# Minibinder mutations against the Ferrimonas balearica DUF3718 domain-containing protein

Target sequence: MKAVALTAMISLGFIATSQAASVEFVPQDRSTATKLCIAAATMKPMQLRQAIKHQGLTEQSAVRAIDCNDENIATFAARYNPDRRSVRRLGVYAPQGTVTIQEQAQTHSDTPVVIALTGRYR

Starting minibinder: PPYELRREGPNRFVIIINEQAVPRALRTLVRILERLDREEAPKHDVVHLDIFQLTDEGLVNVDKLPLPPDEFDLAIEFYEEAARQAEAAQ

Predicted structure:
């Protein structure tokens, strides 16, 4: 009866970086909004859904509530998340007039783009 | 039977998992998702799943999960991984 369920050492993990994108996000704080902005830019649909639910939100409420670097979280995901299905999940709740996804030219730079990231509740 | 699958509308299903052990319940959910991927996902823009587990305390809602056809494989992979983790933990 003592003891044992205390080894929850798994909480590290800010997540794997994707080599395909060559973008690294540097969170400027540890807020829920900033964590969800990273998730929106990097995660596949099921992981993104679980990250949002873990914070007590729905996809709809997250899109309504959160800006990432002064963009709506759905627009931010459309700019950065390589998985178009995650972009679609958030995009269905995006406000009218959301910036359309623009094709981004592939660059030959091997240097990762480093982006300071701040999430904010509206 | 280890589960019940009910159609509640053209693209809407209720899944009731009767197994209490977590790894087995998750494997059963994977099998149901594989069936729906085969039989229903091609027919619809989205399949709405309402997932319950029958426990000693009654029905517990596990998730309400809208799945477009191209996300069934991701959901299956997600619950397969959850099942592997649950098996390793016990």
């Amino acid at each position: 009866m003592k003891a044992v369920a205390l080894t929850a050492m798994i909480s590290l993990g800010f997540i794997a970086t994707s080599q395909a994108a060559s973008v690294e996000f540097v969170p400027q704080d540890r807020s829920t909004a900033t964590k969800l902005c990273i998730a929106a830019a990097t995660m596949k649909p099921m992981q993104l859904r679980q990250a949002i639910k873990h914070q007590g939100l729905t996809e709809q409420s997250a899109v309504r509530a959160i800006d990432c670097n002064d963009e709506n979280i759905a627009t931010f995901a459309a700019r950065y998340n390589p998985d178009r299905r995650s972009v679609r999940r958030l995009g269905v709740y995006a406000p009218q007039g959301t910036v359309t996804i623009q094709e981004q030219a592939q660059t030959h730079s091997d240097t990762p783009v480093v982006i300071a990231l701040t999430g904010r509740y509206r | 039977p280890p589960y019940e699958l009910r159609r509640e509308g053209p693209n809407r299903f209720v899944i009731i998992i009767n197994e209490q052990a977590v790894p087995r319940a998750l494997r059963t959910l994977v099998r149901i998702l594989e069936r729906l991927d085969r039989e229903e996902a091609p027919k619809h823009d989205v399949v709405h799943l309402d997932i319950f587990q029958l426990t000693d305390e009654g029905l517990v809602n596990v998730d309400k999960l809208p799945l477009p056809p191209d996300e069934f494989d991701l959901a299956i992979e997600f619950y397969e991984e959850a099942a592997r983790q649950a098996e390793a933990a016990q």

All structures and changes in binding described here were computed, and none was measured.

## Strand 4, helix 1 and position 79

Step 1 made V62Y, and the variant was predicted to associate less readily than its parent, the starting design. On strand 4, V62 had only grazed target K53. The tyrosine variant could not be placed reliably, so a poor fit for the larger ring was only a possibility. Valine stayed.

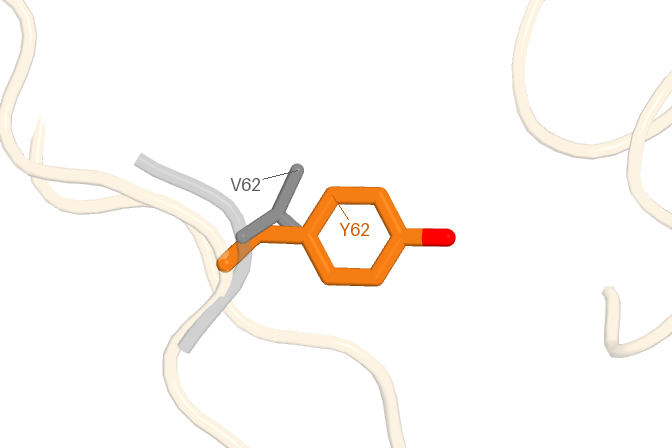
V62Y laid onto the parent's pose, with the old side chain gray and the new one orange; target residues, blue in close-ups, were too distant to draw. In every panel, a dashed line is a polar contact in that particular model; a bond that most other predictions lack is treated as absent in the text.

With L29F installed in step 2, the design was predicted to be a superior binder and became the parent. L29, in helix 1, had made no consistent contact, whereas F29 rested against target L6. The pose shifted, bringing binder V62 against target V4 and binder Y79 against target M46. The added hydrophobic contact probably explained the gain.

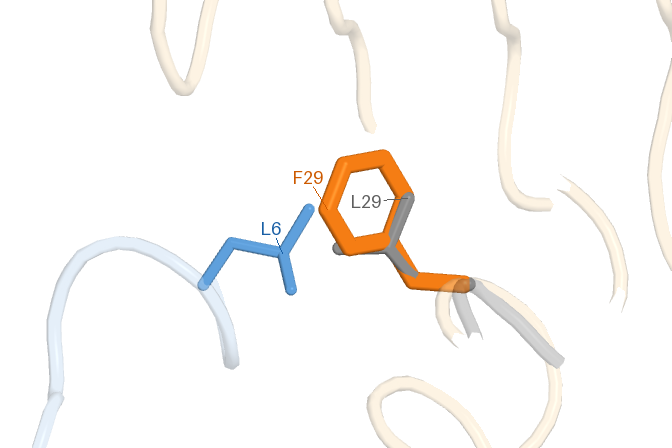
L29F beside target L6, with the old binder laid onto the new pose.

When step 3 introduced E57Y+Y79Q, the modelled complex was far weaker, and both were dropped. Loop residue E57 had only brushed target M1, while Y79 in helix 2 had lain against target L6, M9 and M46. Glutamine may have suited that nonpolar patch poorly, but no dependable pose emerged and neither mutation was tested alone.

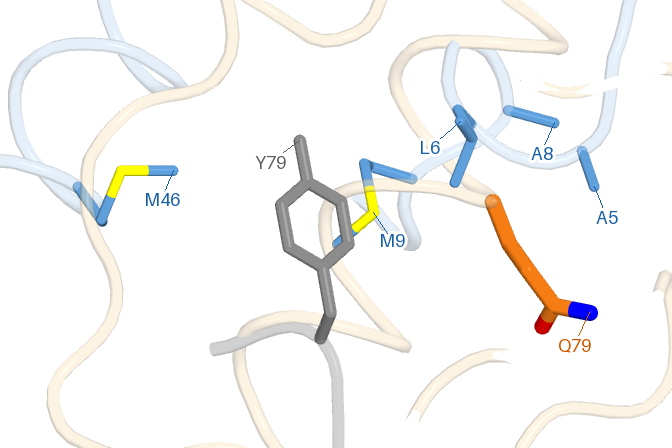
Y79Q laid onto the parent's pose, near target A5, L6, A8, M9 and M46.

The P10D+Y79H variant of step 4 was predicted to associate more readily than the parent, and both mutations were carried forward with L29F. Loop position 10 had no lasting target contact before or after. H79 gave up tyrosine's packing against target L6 and M9 and only skimmed M46, and in the shifted pose binder V62 left target V4. These losses did not explain the improvement, and neither mutation could be credited separately.

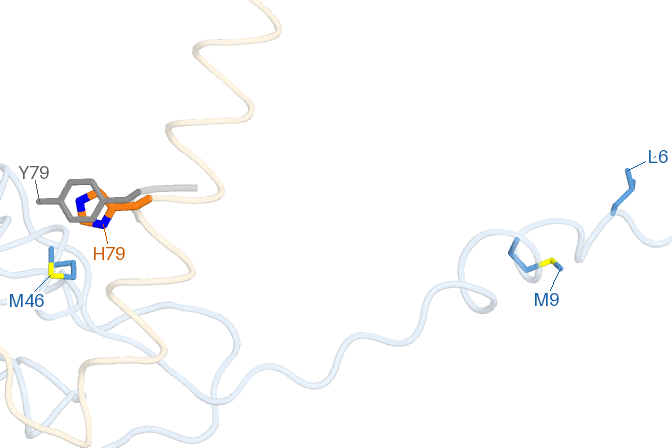
Y79H with target L6, M9 and M46.

## Around the target's basic patch

With D63R+E71I installed in step 5, the design was predicted to be a far inferior binder and was discarded. D63, on strand 4, had formed salt bridges with target R49 and K53. E71, in helix 2, had paired with target R88 and R89 and leaned on P45 and R85. No reliable pose was found, plausibly because two acids were lost and a positive charge was added opposite a basic surface.

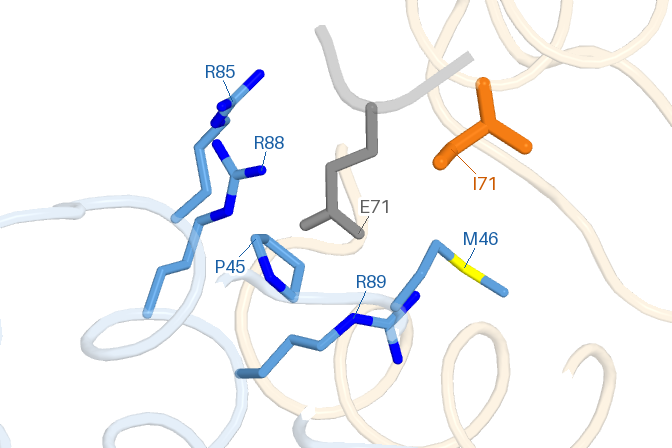
E71I laid onto the parent's pose, among target P45, M46, R85, R88 and R89.

Introducing E71W+F78N in step 6 made the predicted complex much weaker, so the parent stood. Tryptophan could not replace the salt bridges from E71 to target R88 and R89. Further along helix 2, asparagine lacked the ring that F78 had laid against target M46, Q47 and Q50. Either loss could have been responsible, and the new contacts were uncertain.

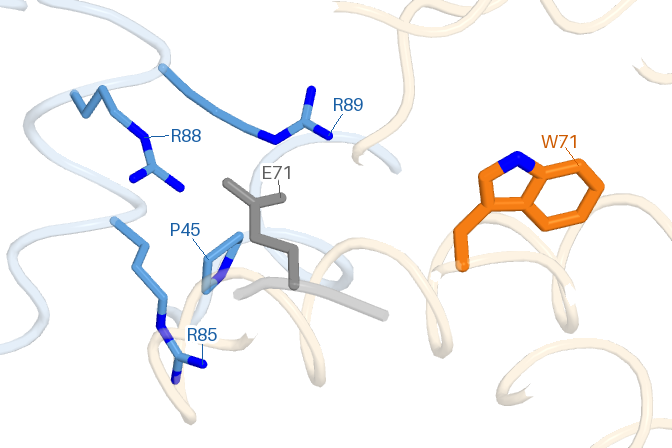
E71W laid onto the parent's pose, with target P45, R85, R88 and R89.

Step 7 made A41G+P69R, a variant expected to associate far less readily than the parent, and it was not kept. Neither A41 in helix 1 nor P69 at the start of helix 2 had held a steady contact, so the contacts offered no explanation. Glycine might have loosened its helix, or arginine might have been repelled by the target's nearby positive charges.

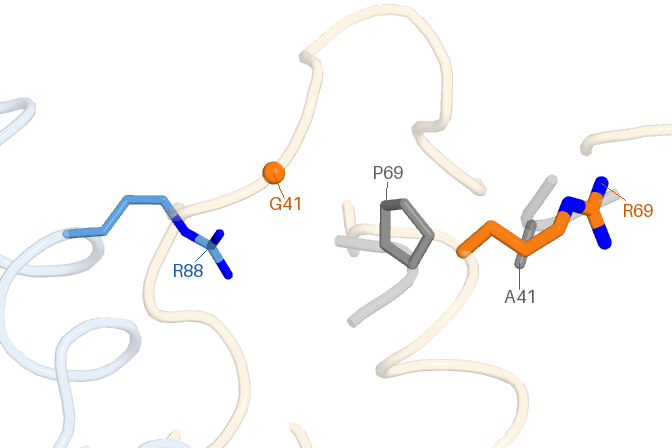
A41G+P69R laid onto the parent's pose, with target R88.

With L67A in step 8, the design was predicted to be a much poorer binder, and leucine was retained. L67, at the end of strand 4, had made only glancing contact with target M46 and R89, yet the alanine variant had no well-defined pose. The leucine may have braced the turn into helix 2, holding its neighbours where they could reach the target.

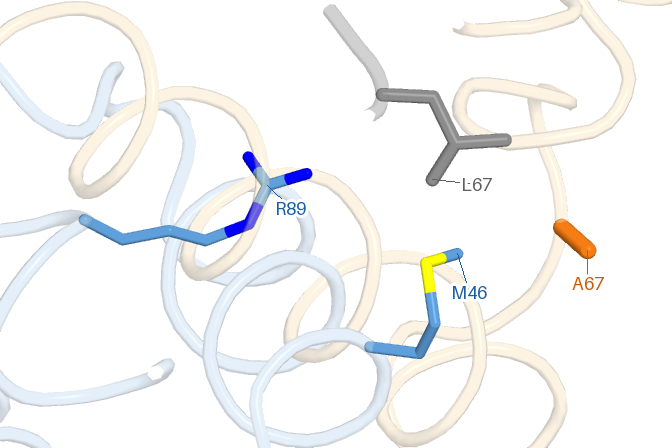
L67A laid onto the parent's pose, near target M46 and R89.

When D73Y was introduced in step 9, the computed complex was far weaker, and the mutation was rejected. D73, in helix 2, had formed a salt bridge with target R85. An aromatic ring can stack against arginine, but no such arrangement was reliably modelled, suggesting that the negative charge mattered here.

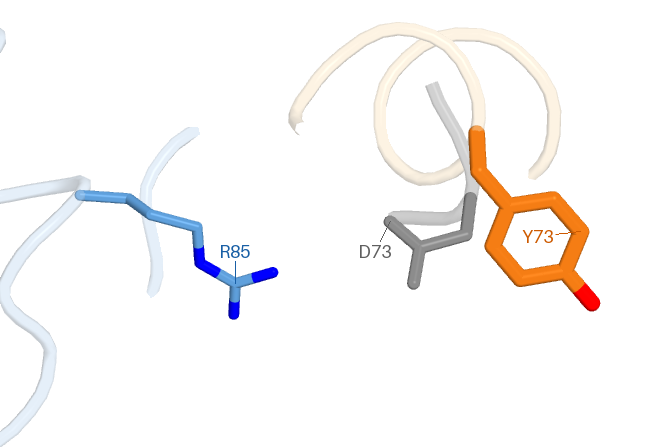
D73Y with target R85.

The D70E variant of step 10 was predicted to associate much less readily than the parent and was set aside. Early in helix 2, D70 had made a salt bridge with target R88, along with packing and a backbone hydrogen bond to R85. Glutamate kept the charge, yet the variant could not be placed with confidence. One extra methylene may have been enough to upset this closely fitted geometry.

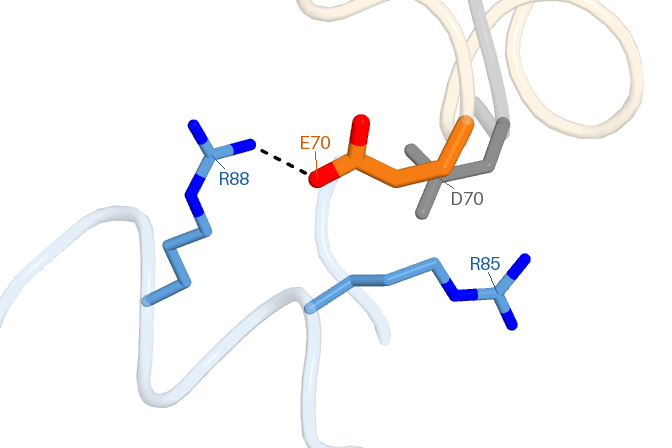
D70E with target R85 and R88.

## Helix 2 and the loop leading into it

With P68L+F78Y installed in step 11, the design was modelled as a far inferior binder, and neither mutation was kept. Loop residue P68 had rested on target R88, and F78 on target M46, Q47 and Q50. Leucine may have relaxed the loop, or the tyrosine hydroxyl may have fitted badly. With two changes and no trustworthy pose, the cause stayed open.

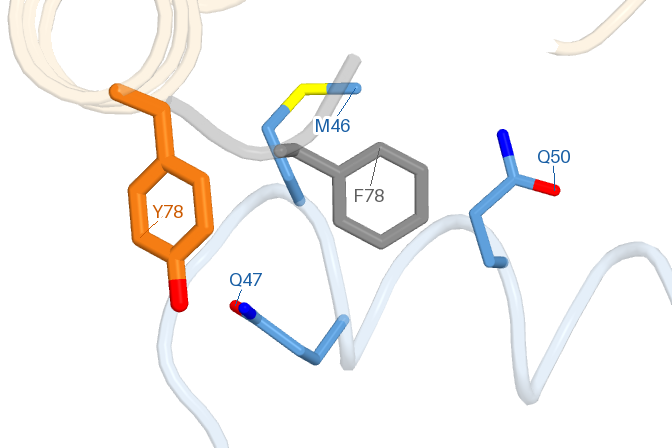
F78Y laid onto the parent's pose, against target M46, Q47 and Q50.

When step 12 introduced F78A alone, the predicted complex was much weaker, and phenylalanine stayed. A methyl group could hardly cover the surface that the ring had shared with target M46, Q47 and Q50, and no clear binding arrangement remained. This single change pointed to F78 as an important packing residue.

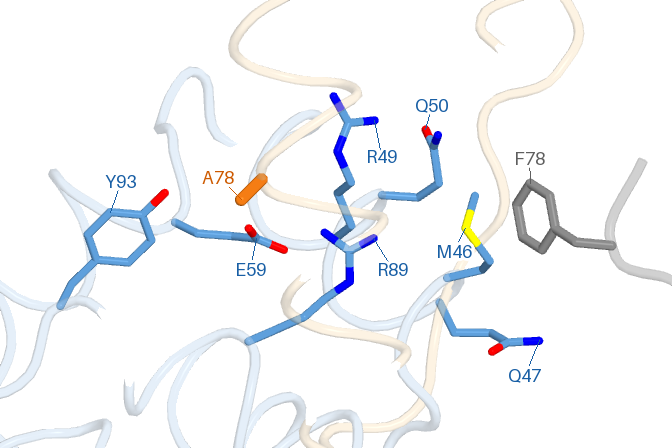
F78A laid onto the parent's pose, with target residues including M46, Q47, R49 and Q50.

Step 13 made P68Y+H79M, which was predicted to associate far less readily than the parent and was dropped. It replaced both the proline against target R88 and the histidine at the edge of target M46. Tyrosine and methionine could in principle have suited those partners, but no dependable pose resulted, and the damage could not be assigned to either one.

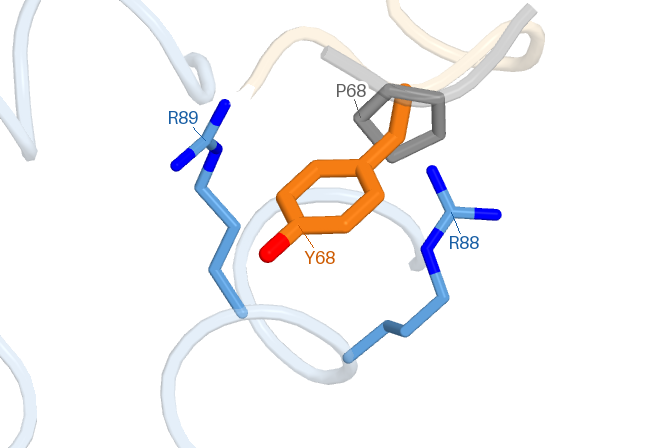
P68Y laid onto the parent's pose, near target R88 and R89.

With only E71I installed in step 14, the design was expected to be a much poorer binder, so glutamate was retained. Isoleucine might have offered some packing against target P45 and R85, but could not form salt bridges with R88 and R89, and the pose became uncertain. E71I thus caused a large predicted loss without D63R, which left the separate effect of D63R in step 5 unknown.

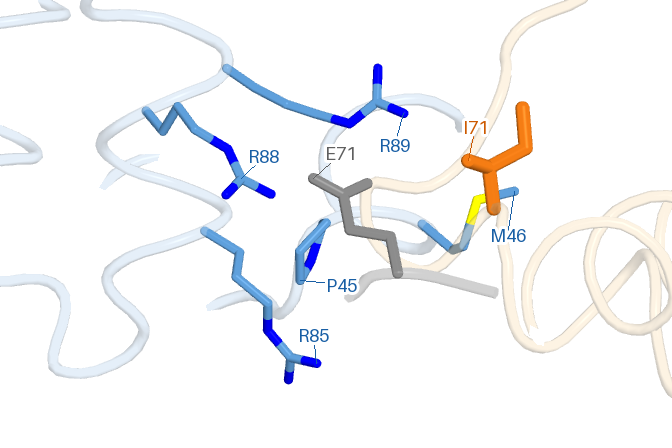
E71I laid onto the parent's pose, facing target P45, M46, R85, R88 and R89.

Introducing H79S in step 15 left the modelled complex far weaker, and the parent was unchanged. H79 had touched target M46 only lightly, too little to account for the loss, and the serine variant gave no reliable contacts. A ring may have helped to shape this edge of the interface. That would fit the retained tyrosine and histidine designs, although the rejected glutamine and methionine had come with other mutations.

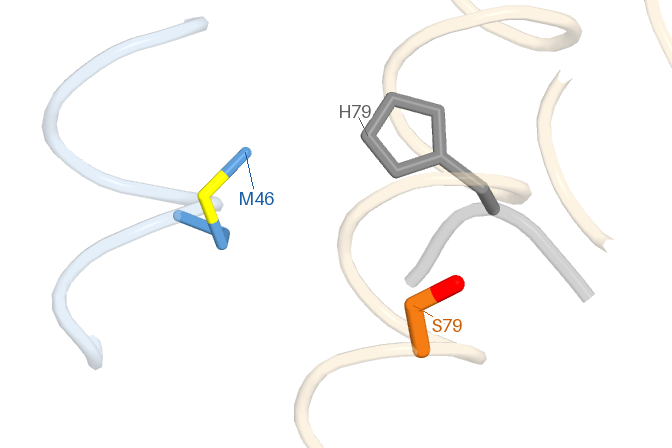
H79S laid onto the parent's pose, beside target M46.

The P68G variant of step 16 was predicted to associate much less readily than the parent and was discarded. Glycine removed the ring that had met target R88, and no settled pose was found. The leucine and tyrosine variants, both double mutants, had also fared badly. All were consistent with proline's rigidity setting up the entry to helix 2.

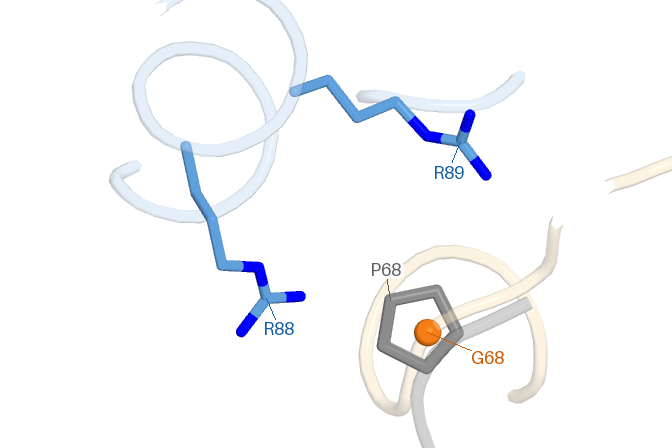
P68G laid onto the parent's pose, with target R88 and R89.

With L74D installed in step 17, the design was predicted to be a far superior binder and became the parent. L74, in helix 2, had sat against target P45 and R85. D74 kept the P45 contact and formed a hydrogen bond to the backbone of target M46, while binder H79 settled more fully against M46. Target P45 and M46 lay at the start of a helix, where backbone NH groups lack their usual partners. Aspartate probably capped that helix end, its charge also suiting the basic surroundings.

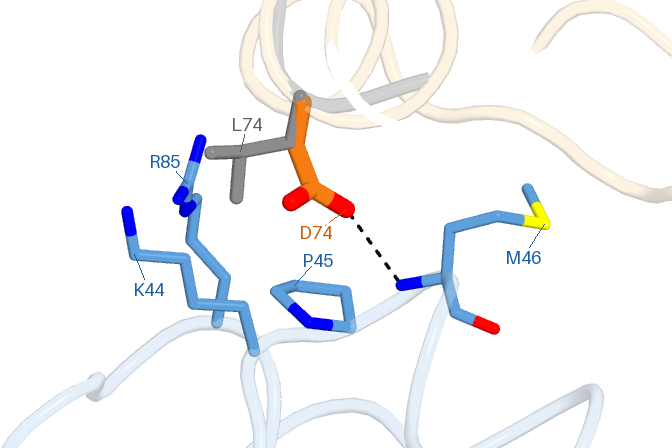
L74D with target K44, P45, M46 and R85, the old binder laid onto the new pose.

## The interface as a whole

The best design carried P10D+L29F+L74D+Y79H. It was predicted to bind far better than the starting design, and its interface was modelled with confidence.

Final sequence: PPYELRREGDNRFVIIINEQAVPRALRTFVRILERLDREEAPKHDVVHLDIFQLTDEGLVNVDKLPLPPDEFDDAIEFHEEAARQAEAAQ

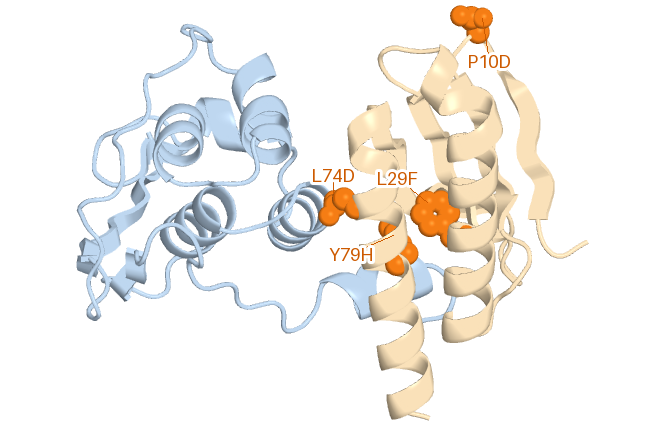
The whole final complex, with the target pale blue, the binder pale orange and the side chains changed from the start as orange spheres.

The predictions favored an acidic binder face matched to the target's basic helical surface. Binder D63 paired with target R49 and K53, D70 with R88, E71 with R88 and R89, and D73 with R85. Aspartate was preferred over glutamate at binder position 70, and strongly over leucine at 74, where it reached the backbone of target M46. On strand 4, binder V62, K64 and P66 added backbone hydrogen bonds to target K53, R49 and R89, respectively.

Around target M46, the favored packing came from binder L65, phenylalanine at 78 and histidine at 79. Leucine at 67 and proline at 68 were also preferred, perhaps as structural support. The earlier contacts with the target's N-terminal segment, including that of binder F29, were absent from the final interface. The predictions argued against removing the salt-bridging acids, shrinking the side chains at binder positions 67, 78 or 79, and replacing the proline at 68.